# Designing a minibinder for a DUF1905 protein

The target is a DUF1905 domain-containing protein from the Parcubacteria group, and the binder is a helical protein of 91 residues. Every structure and binding outcome here is computed rather than measured.

Target sequence: MKKVYSFGARVWLWPGIGGWHFVNVPDSISKDIRKNLGKGMIKIFASVGKTKWGTSLFPHKNSKAEFGYLISVKKIIRKKENIFENDTIKVVFNLK

Starting binder: SEEDDEEEDEVKDELLVIFFDVKDKEEEEIEAKKANEKEKRKIKEKRLKEFVKRVKKLVKKSKDPKKQKRYVKAGGDLLEYLKKKWFPELN

Predicted complex (target, then binder):
Amino acid sequence: MKKVYSFGARVWLWPGIGGWHFVNVPDSISKDIRKNLGKGMIKIFASVGKTKWGTSLFPHKNSKAEFGYLISVKKIIRKKENIFENDTIKVVFNLK
Amino acid sequence: SEEDDEEEDEVKDELLVIFFDVKDKEEEEIEAKKANEKEKRKIKEKRLKEFVKRVKKLVKKSKDPKKQKRYVKAGGDLLEYLKKKWFPELN
């Protein structure tokens, strides 16, 4: 059975670039995943509220150059779940 | 429409995959070669060309003018981000 992760995170808008919305995966979860699966993009099933979608964990270094992951919160999901920039959402995901 | 939103998301997801793959390869190659500043610049130039090439292939494959405009717009935004990040002295 594949491990399931759950976390709350603030949605942020990529400044000055085409409406891309992301959440950061918490450091504790990112470290657990990196320890077991390495550094590259990792395919996942994500859910928020009642909506599920396939996407990836995208590798991203924060402002302190610490390794982490982003999840893209795409437009169709935002419309279905009424998600906006700066909202805090609960994300559930598992590895594919 | 929901179909338009799905197409926008599909285009953006494909471009994100390319963008992060190119960034990851740039970082790995610099680290593996212990690149000096001149070599880092050459690696960045190569990976920028790779990004452009892969985006152009998606544009040609799509054949739909509306979808092509989506790739060009979002791909262009990511290209400008990489240019500013990797070649700040040119701004």

The target's site includes aromatic residues W14, W20, F22 and F58, and a basic patch of K74, K75 and K79. The binder meets it with helices 1 and 3. Each round edits the baseline, the best binder so far.

## Round 1: E8K/D21S

Problem: Would we expect E8K/D21S to bind less well than the baseline?

Solution: Yes, weaker binding is predicted. Binder E8, in helix 1, forms a salt bridge with target K75. Lysine puts like charges together instead, the likely cost, since position 21 only grazes target M41 either way.

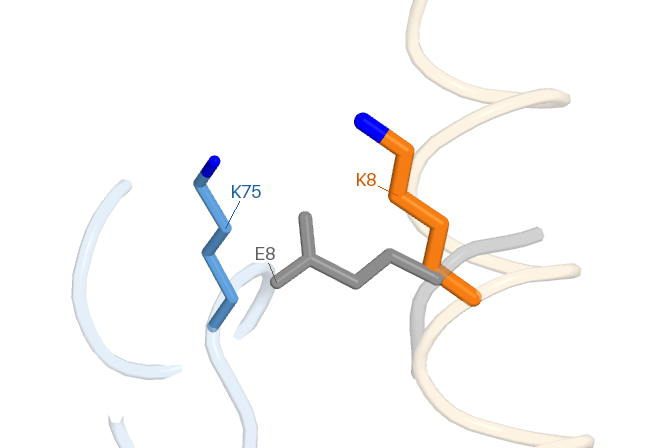
E8K beside target K75, with the old side chain gray, the new one orange and target residues blue. Here and below, any dashes link polar atoms that lie close in one sampled model; the text goes by what most predictions agree on, which may be fewer bonds.

## Round 2: L16A/F20M

Problem: How does L16A/F20M affect the predicted favourability of binding?

Solution: It falls sharply, and no reliable pose emerges. In helix 1, L16 rests on target W20, F22 and F58, and F20 on F58. Shrinking one and removing the other's ring probably leaves this aromatic surface poorly covered.

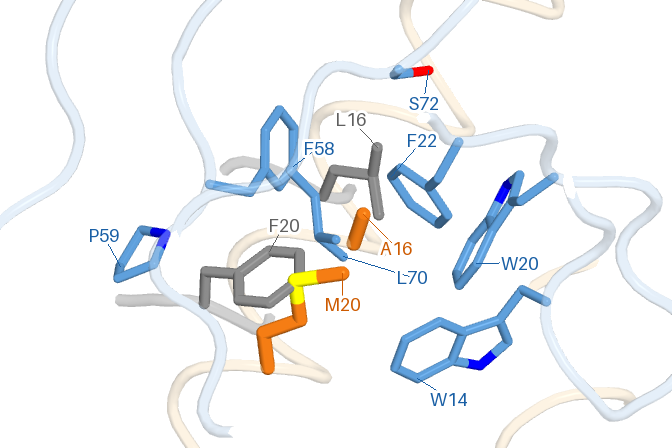
L16A/F20M near target W20, F22 and F58.

## Round 3: E6K/E27D

Problem: Is it true that E6K/E27D would leave binding unaffected?

Solution: No, predicted binding rises, and this becomes the baseline. K6 lies against target I76, replacing binder E2 there, while position 27 still only brushes target K61. Binder F20 adds target W14 and F22, and D77 gains a hydrogen bond to target I17's backbone, though L78 loses W14. Neither edit can be credited alone.

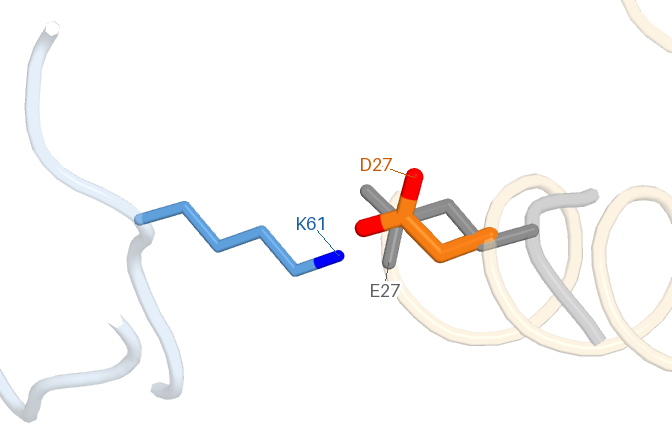
E27D beside target K61.

## Round 4: D5E/E8P/D9E/V17F

Problem: Would D5E/E8P/D9E/V17F likely compromise the binder's hold?

Solution: Yes, severely, by prediction. Binder positions 5 and 8 lose their salt bridges to the basic patch, and position 9 its hydrogen bonds to the backbone of target K75 and I76. Proline may also distort helix 1. F17 reaches beyond target M41 to G40, F58 and P59, but in a shifted pose.

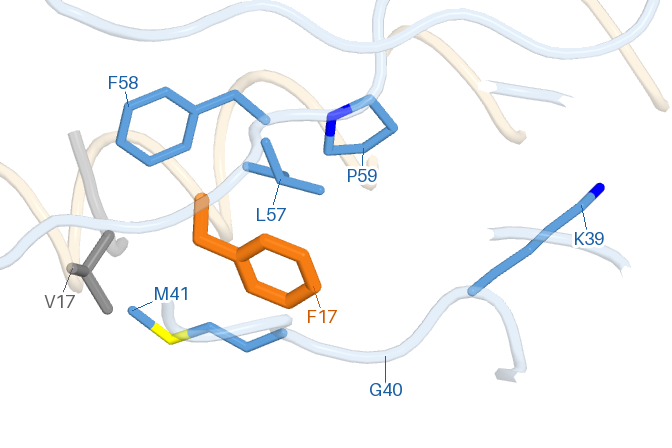
V17F among target G40, M41, F58 and P59.

## Round 5: E8R/F20L/D21P/D77E

Problem: Can you tell whether E8R/F20L/D21P/D77E improves or worsens binding?

Solution: It greatly worsens predicted binding and leaves the pose uncertain, so explanations are tentative. Arginine replaces an acid facing target K75, leucine removes a ring from the aromatic surface, and proline interrupts helix 1. In helix 3, lengthening D77 may upset its hydrogen bonds to the backbone of target I17 and G18.

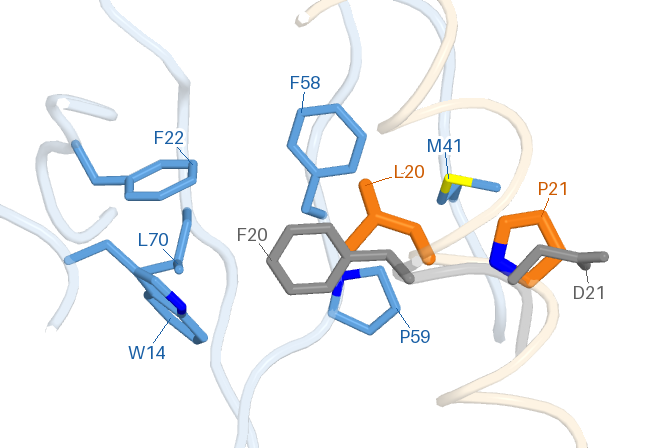
F20L/D21P, overlaid on the earlier design's pose, near target F22, M41 and F58.

## Round 6: D5Y/E8Y/D21Y/A74L

Problem: Should we expect D5Y/E8Y/D21Y/A74L to bind less well than the baseline?

Solution: Yes, much weaker binding is expected. Y5 still lies against target K75 and K79, but neither it nor Y8 can form the former salt bridges. Y21 hardly reaches target M41, and helix 3 loses contact with target W20 at positions 74 and 77. Bulk seems a poor substitute for charge.

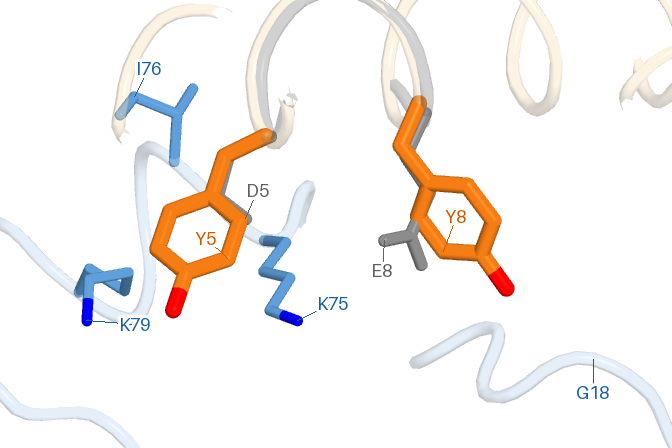
D5Y/E8Y near target G18, K75 and K79.

## Round 7: D13E/D24F/E28M/D77I

Problem: What does D13E/D24F/E28M/D77I do to the predicted favourability of binding?

Solution: It goes up, and all four edits carry forward. Along helix 1, E13 trades a salt bridge with target K74 for a hydrogen bond to T55 and packing against F58 and K74. D24 touched only target P59, whereas F24 also covers K39, G40 and F67, and M28 joins it on F67. I77 gives up hydrogen bonds but stays against target I17 and G18. Broader nonpolar contact plausibly explains the gain, though no edit is isolated.

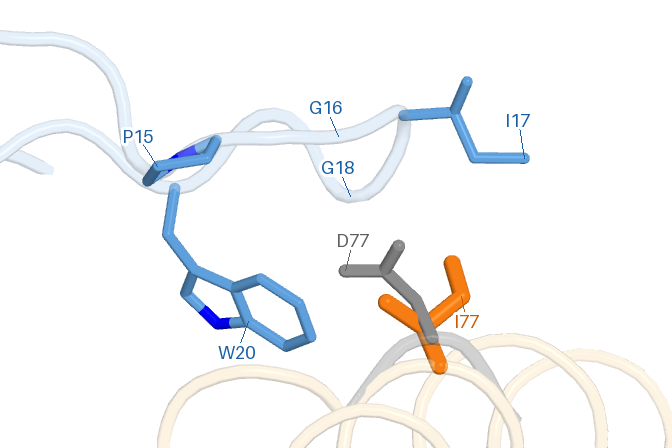
D77I beside target I17 and G18.

## Round 8: D9P/E13D/F24Y/L78E

Problem: Is binding indifferent to D9P/E13D/F24Y/L78E?

Solution: No, predicted binding drops steeply and the pose moves. P9 loses the hydrogen bonds to the target backbone, and E78 brings charge against hydrophobic target I17 and W20. Those look costlier than Y24, which keeps the same partners, or D13, which trades target T55 and F58 for its old K74 salt bridge.

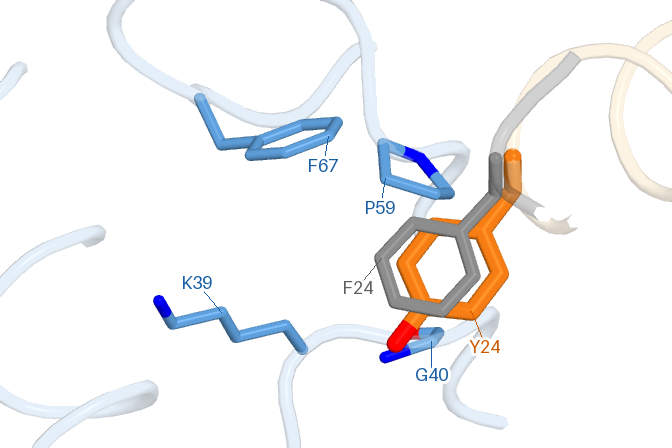
F24Y among target K39, G40, P59 and F67.

## Round 9: D5L/F20N

Problem: Is D5L/F20N likely to loosen the binder's hold?

Solution: Yes, the modelled hold weakens. L5 touches target K75 and K79 without pairing with their charges. N20 finds a hydrogen bond to target P59's backbone but loses F22 and L70, apparently a poor exchange on this nonpolar surface.

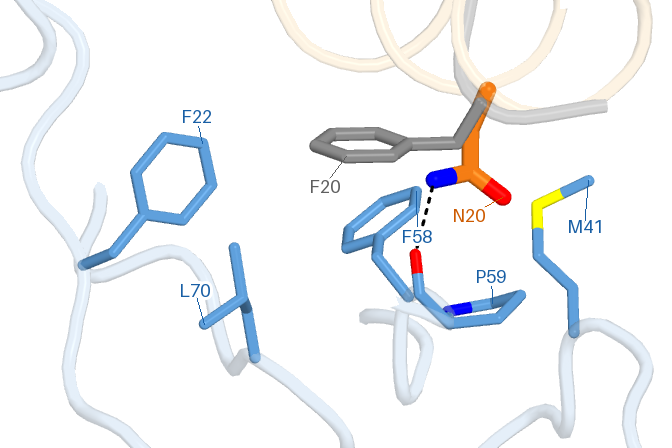
F20N near target F22, F58, P59 and L70.

## Round 10: L16I/D21E

Problem: Does L16I/D21E improve or worsen binding?

Solution: Neither; the prediction looks neutral, so the baseline stands. Isoleucine matches leucine in size and hydrophobicity and keeps target W20, F22 and F58. Binder position 21 remains at the fringe of target M41.

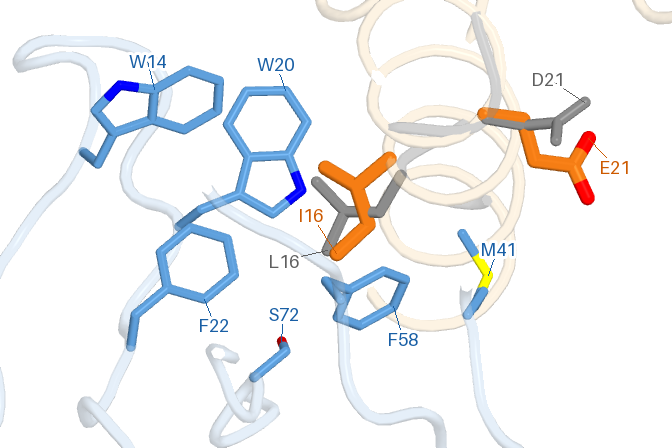
L16I/D21E near target W20, F22, M41 and F58.

## Round 11: L16I/I77W

Problem: Would we expect L16I/I77W to bind less well than the baseline?

Solution: No, comparable binding is predicted, and the baseline stays. I16 again keeps its partners. W77 adds target W20 to I17 and G18, while binder A74 loses W20 and F20 loses target P59. There seems to be room for a larger ring, without evident benefit.

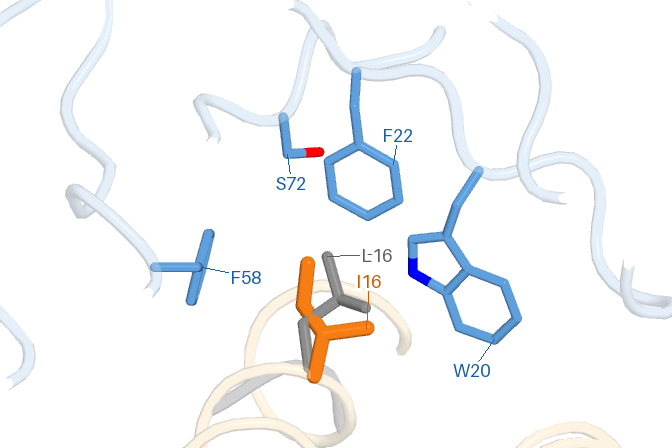
L16I against target W20, F22 and F58.

## Round 12: E8Q/D9E/L16E/L78Y

Problem: How does the computed favourability of binding respond to E8Q/D9E/L16E/L78Y?

Solution: It falls a long way, with no dependable pose. Burying E16 among the target's aromatic rings is a plausible cause. However, the variant also neutralises E8, lengthens D9 and enlarges L78 beside target W20, so the blame cannot be assigned.

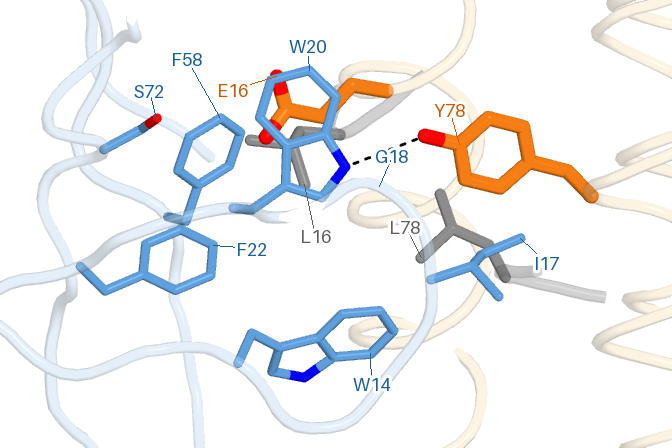
L16E/L78Y near target I17, W20, F22 and F58.

## Round 13: E2Q/D9E/F20V/Y81V

Problem: Would E2Q/D9E/F20V/Y81V leave binding as it is?

Solution: No, predicted binding drops substantially. The smaller V20 loses target F22 and L70, and V81 in helix 3 no longer reaches target W14. E9 keeps the backbone hydrogen bond to target K75 but not I76, and binder D5 loses its K75 salt bridge. Position 2 had little contact to lose.

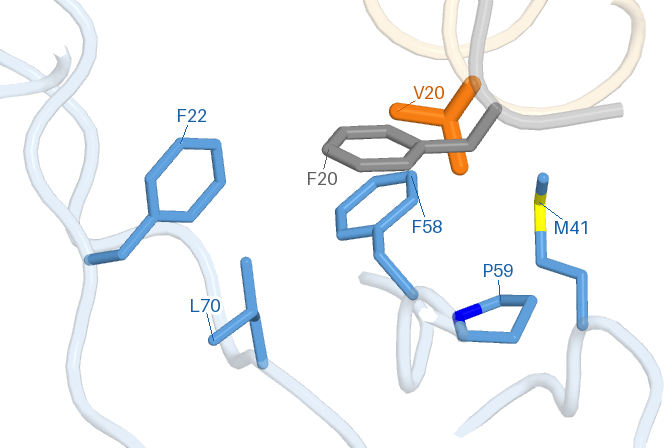
F20V near target F22, F58, P59 and L70.

## Round 14: D9E/D27E/E31V/A74L

Problem: Would D9E/D27E/E31V/A74L likely compromise the hold?

Solution: Yes, a weaker hold is predicted. E27 preserves the salt bridge to target K61, L74 stays on target W20, and position 31 was already peripheral. E9 again loses the hydrogen bond to target I76, and binder D5 and K6 slip off that residue. Glutamate may be too long here.

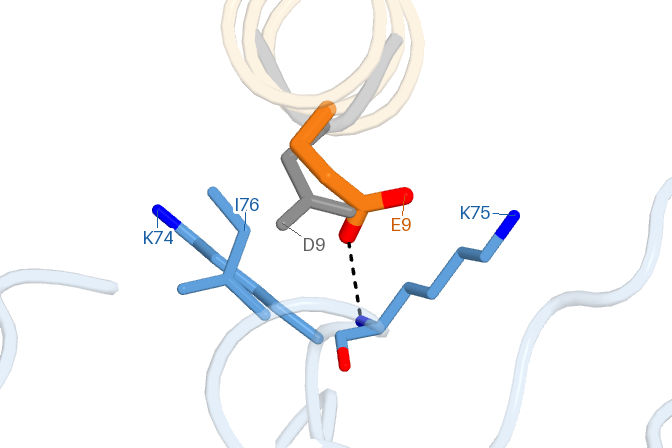
D9E beside target K74, K75 and I76.

## Round 15: E2Y/K12L/F20W/A74E

Problem: Is binding better or worse with E2Y/K12L/F20W/A74E?

Solution: Worse, by prediction. Y2 gains target I76, but L12 loses hydrogen bonds to target G18 and W20. The new tryptophan reaches target W14 and H60 while losing F22, and E74 sets an acid against the target's W20 ring. Binder L16 also leaves that ring, suggesting disturbed central packing.

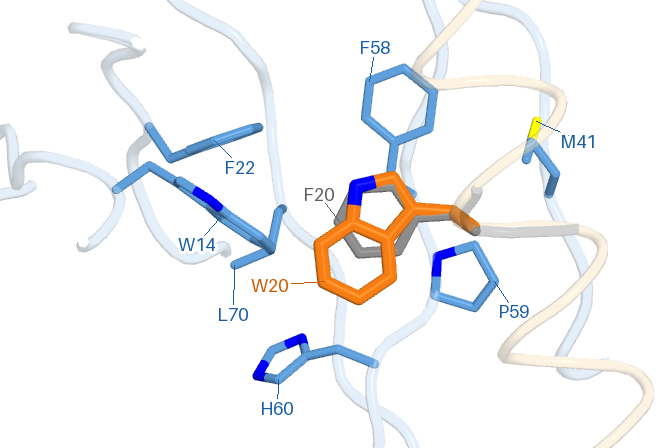
F20W among target W14, F22, F58 and H60.

## Round 16: D9N/L78K

Problem: Should we expect D9N/L78K to bind less well than the baseline?

Solution: Yes, far weaker binding is expected, in a displaced pose. N9 resembles aspartate in size but lacks its charge, and it loses both hydrogen bonds to the target backbone. K78 leaves target W20, and binder D5 loses target K75. Both helices seem to lose a foothold.

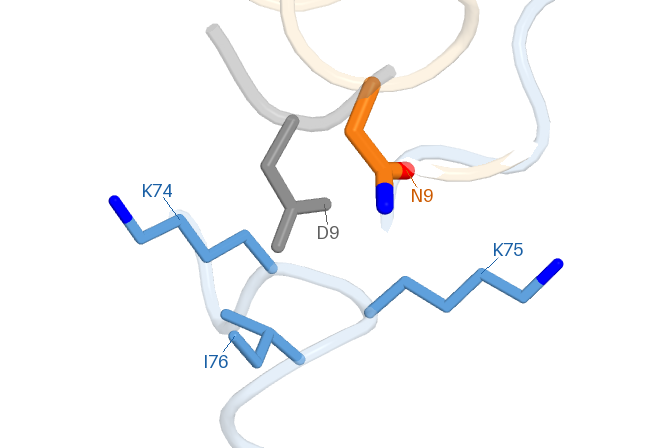
D9N beside target K74, K75 and I76.

## What this target wants

The best design comes from round 7 and carries E6K/D13E/D24F/E27D/E28M/D77I. It is predicted to bind far better than the start, with a confidently modelled interface.

Final binder: SEEDDKEEDEVKEELLVIFFDVKFKEDMEIEAKKANEKEKRKIKEKRLKEFVKRVKKLVKKSKDPKKQKRYVKAGGILLEYLKKKWFPELN

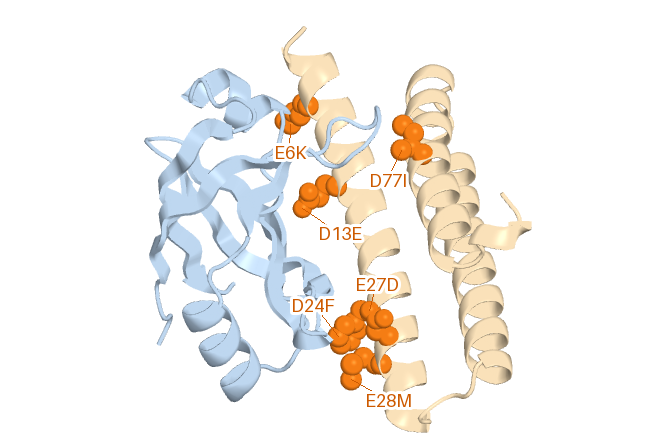
The final complex, with the target pale blue, the binder pale orange and side chains changed from the start as orange spheres.

Because edits came in groups, preferences at single positions are inferences. The predictions favor acids at binder positions 5 and 8, facing the target's lysines, and specifically aspartate at 9, bonding to the backbone of target K75 and I76. Binder K12 and E13 supply further hydrogen bonds, and an acid at 27 pairs with target K61.

On the aromatic surface, they favor leucine or isoleucine at binder position 16 and phenylalanine at 20. Binder F24 and M28 extend the nonpolar contact to target F67. In helix 3, they favor A74, isoleucine or tryptophan at 77, L78 and Y81, covering the target loop from W14 to W20.

They argue against removing the acids at the basic patch, placing proline in helix 1, shrinking binder positions 16 and 20, and putting charge at 16, 74 or 78.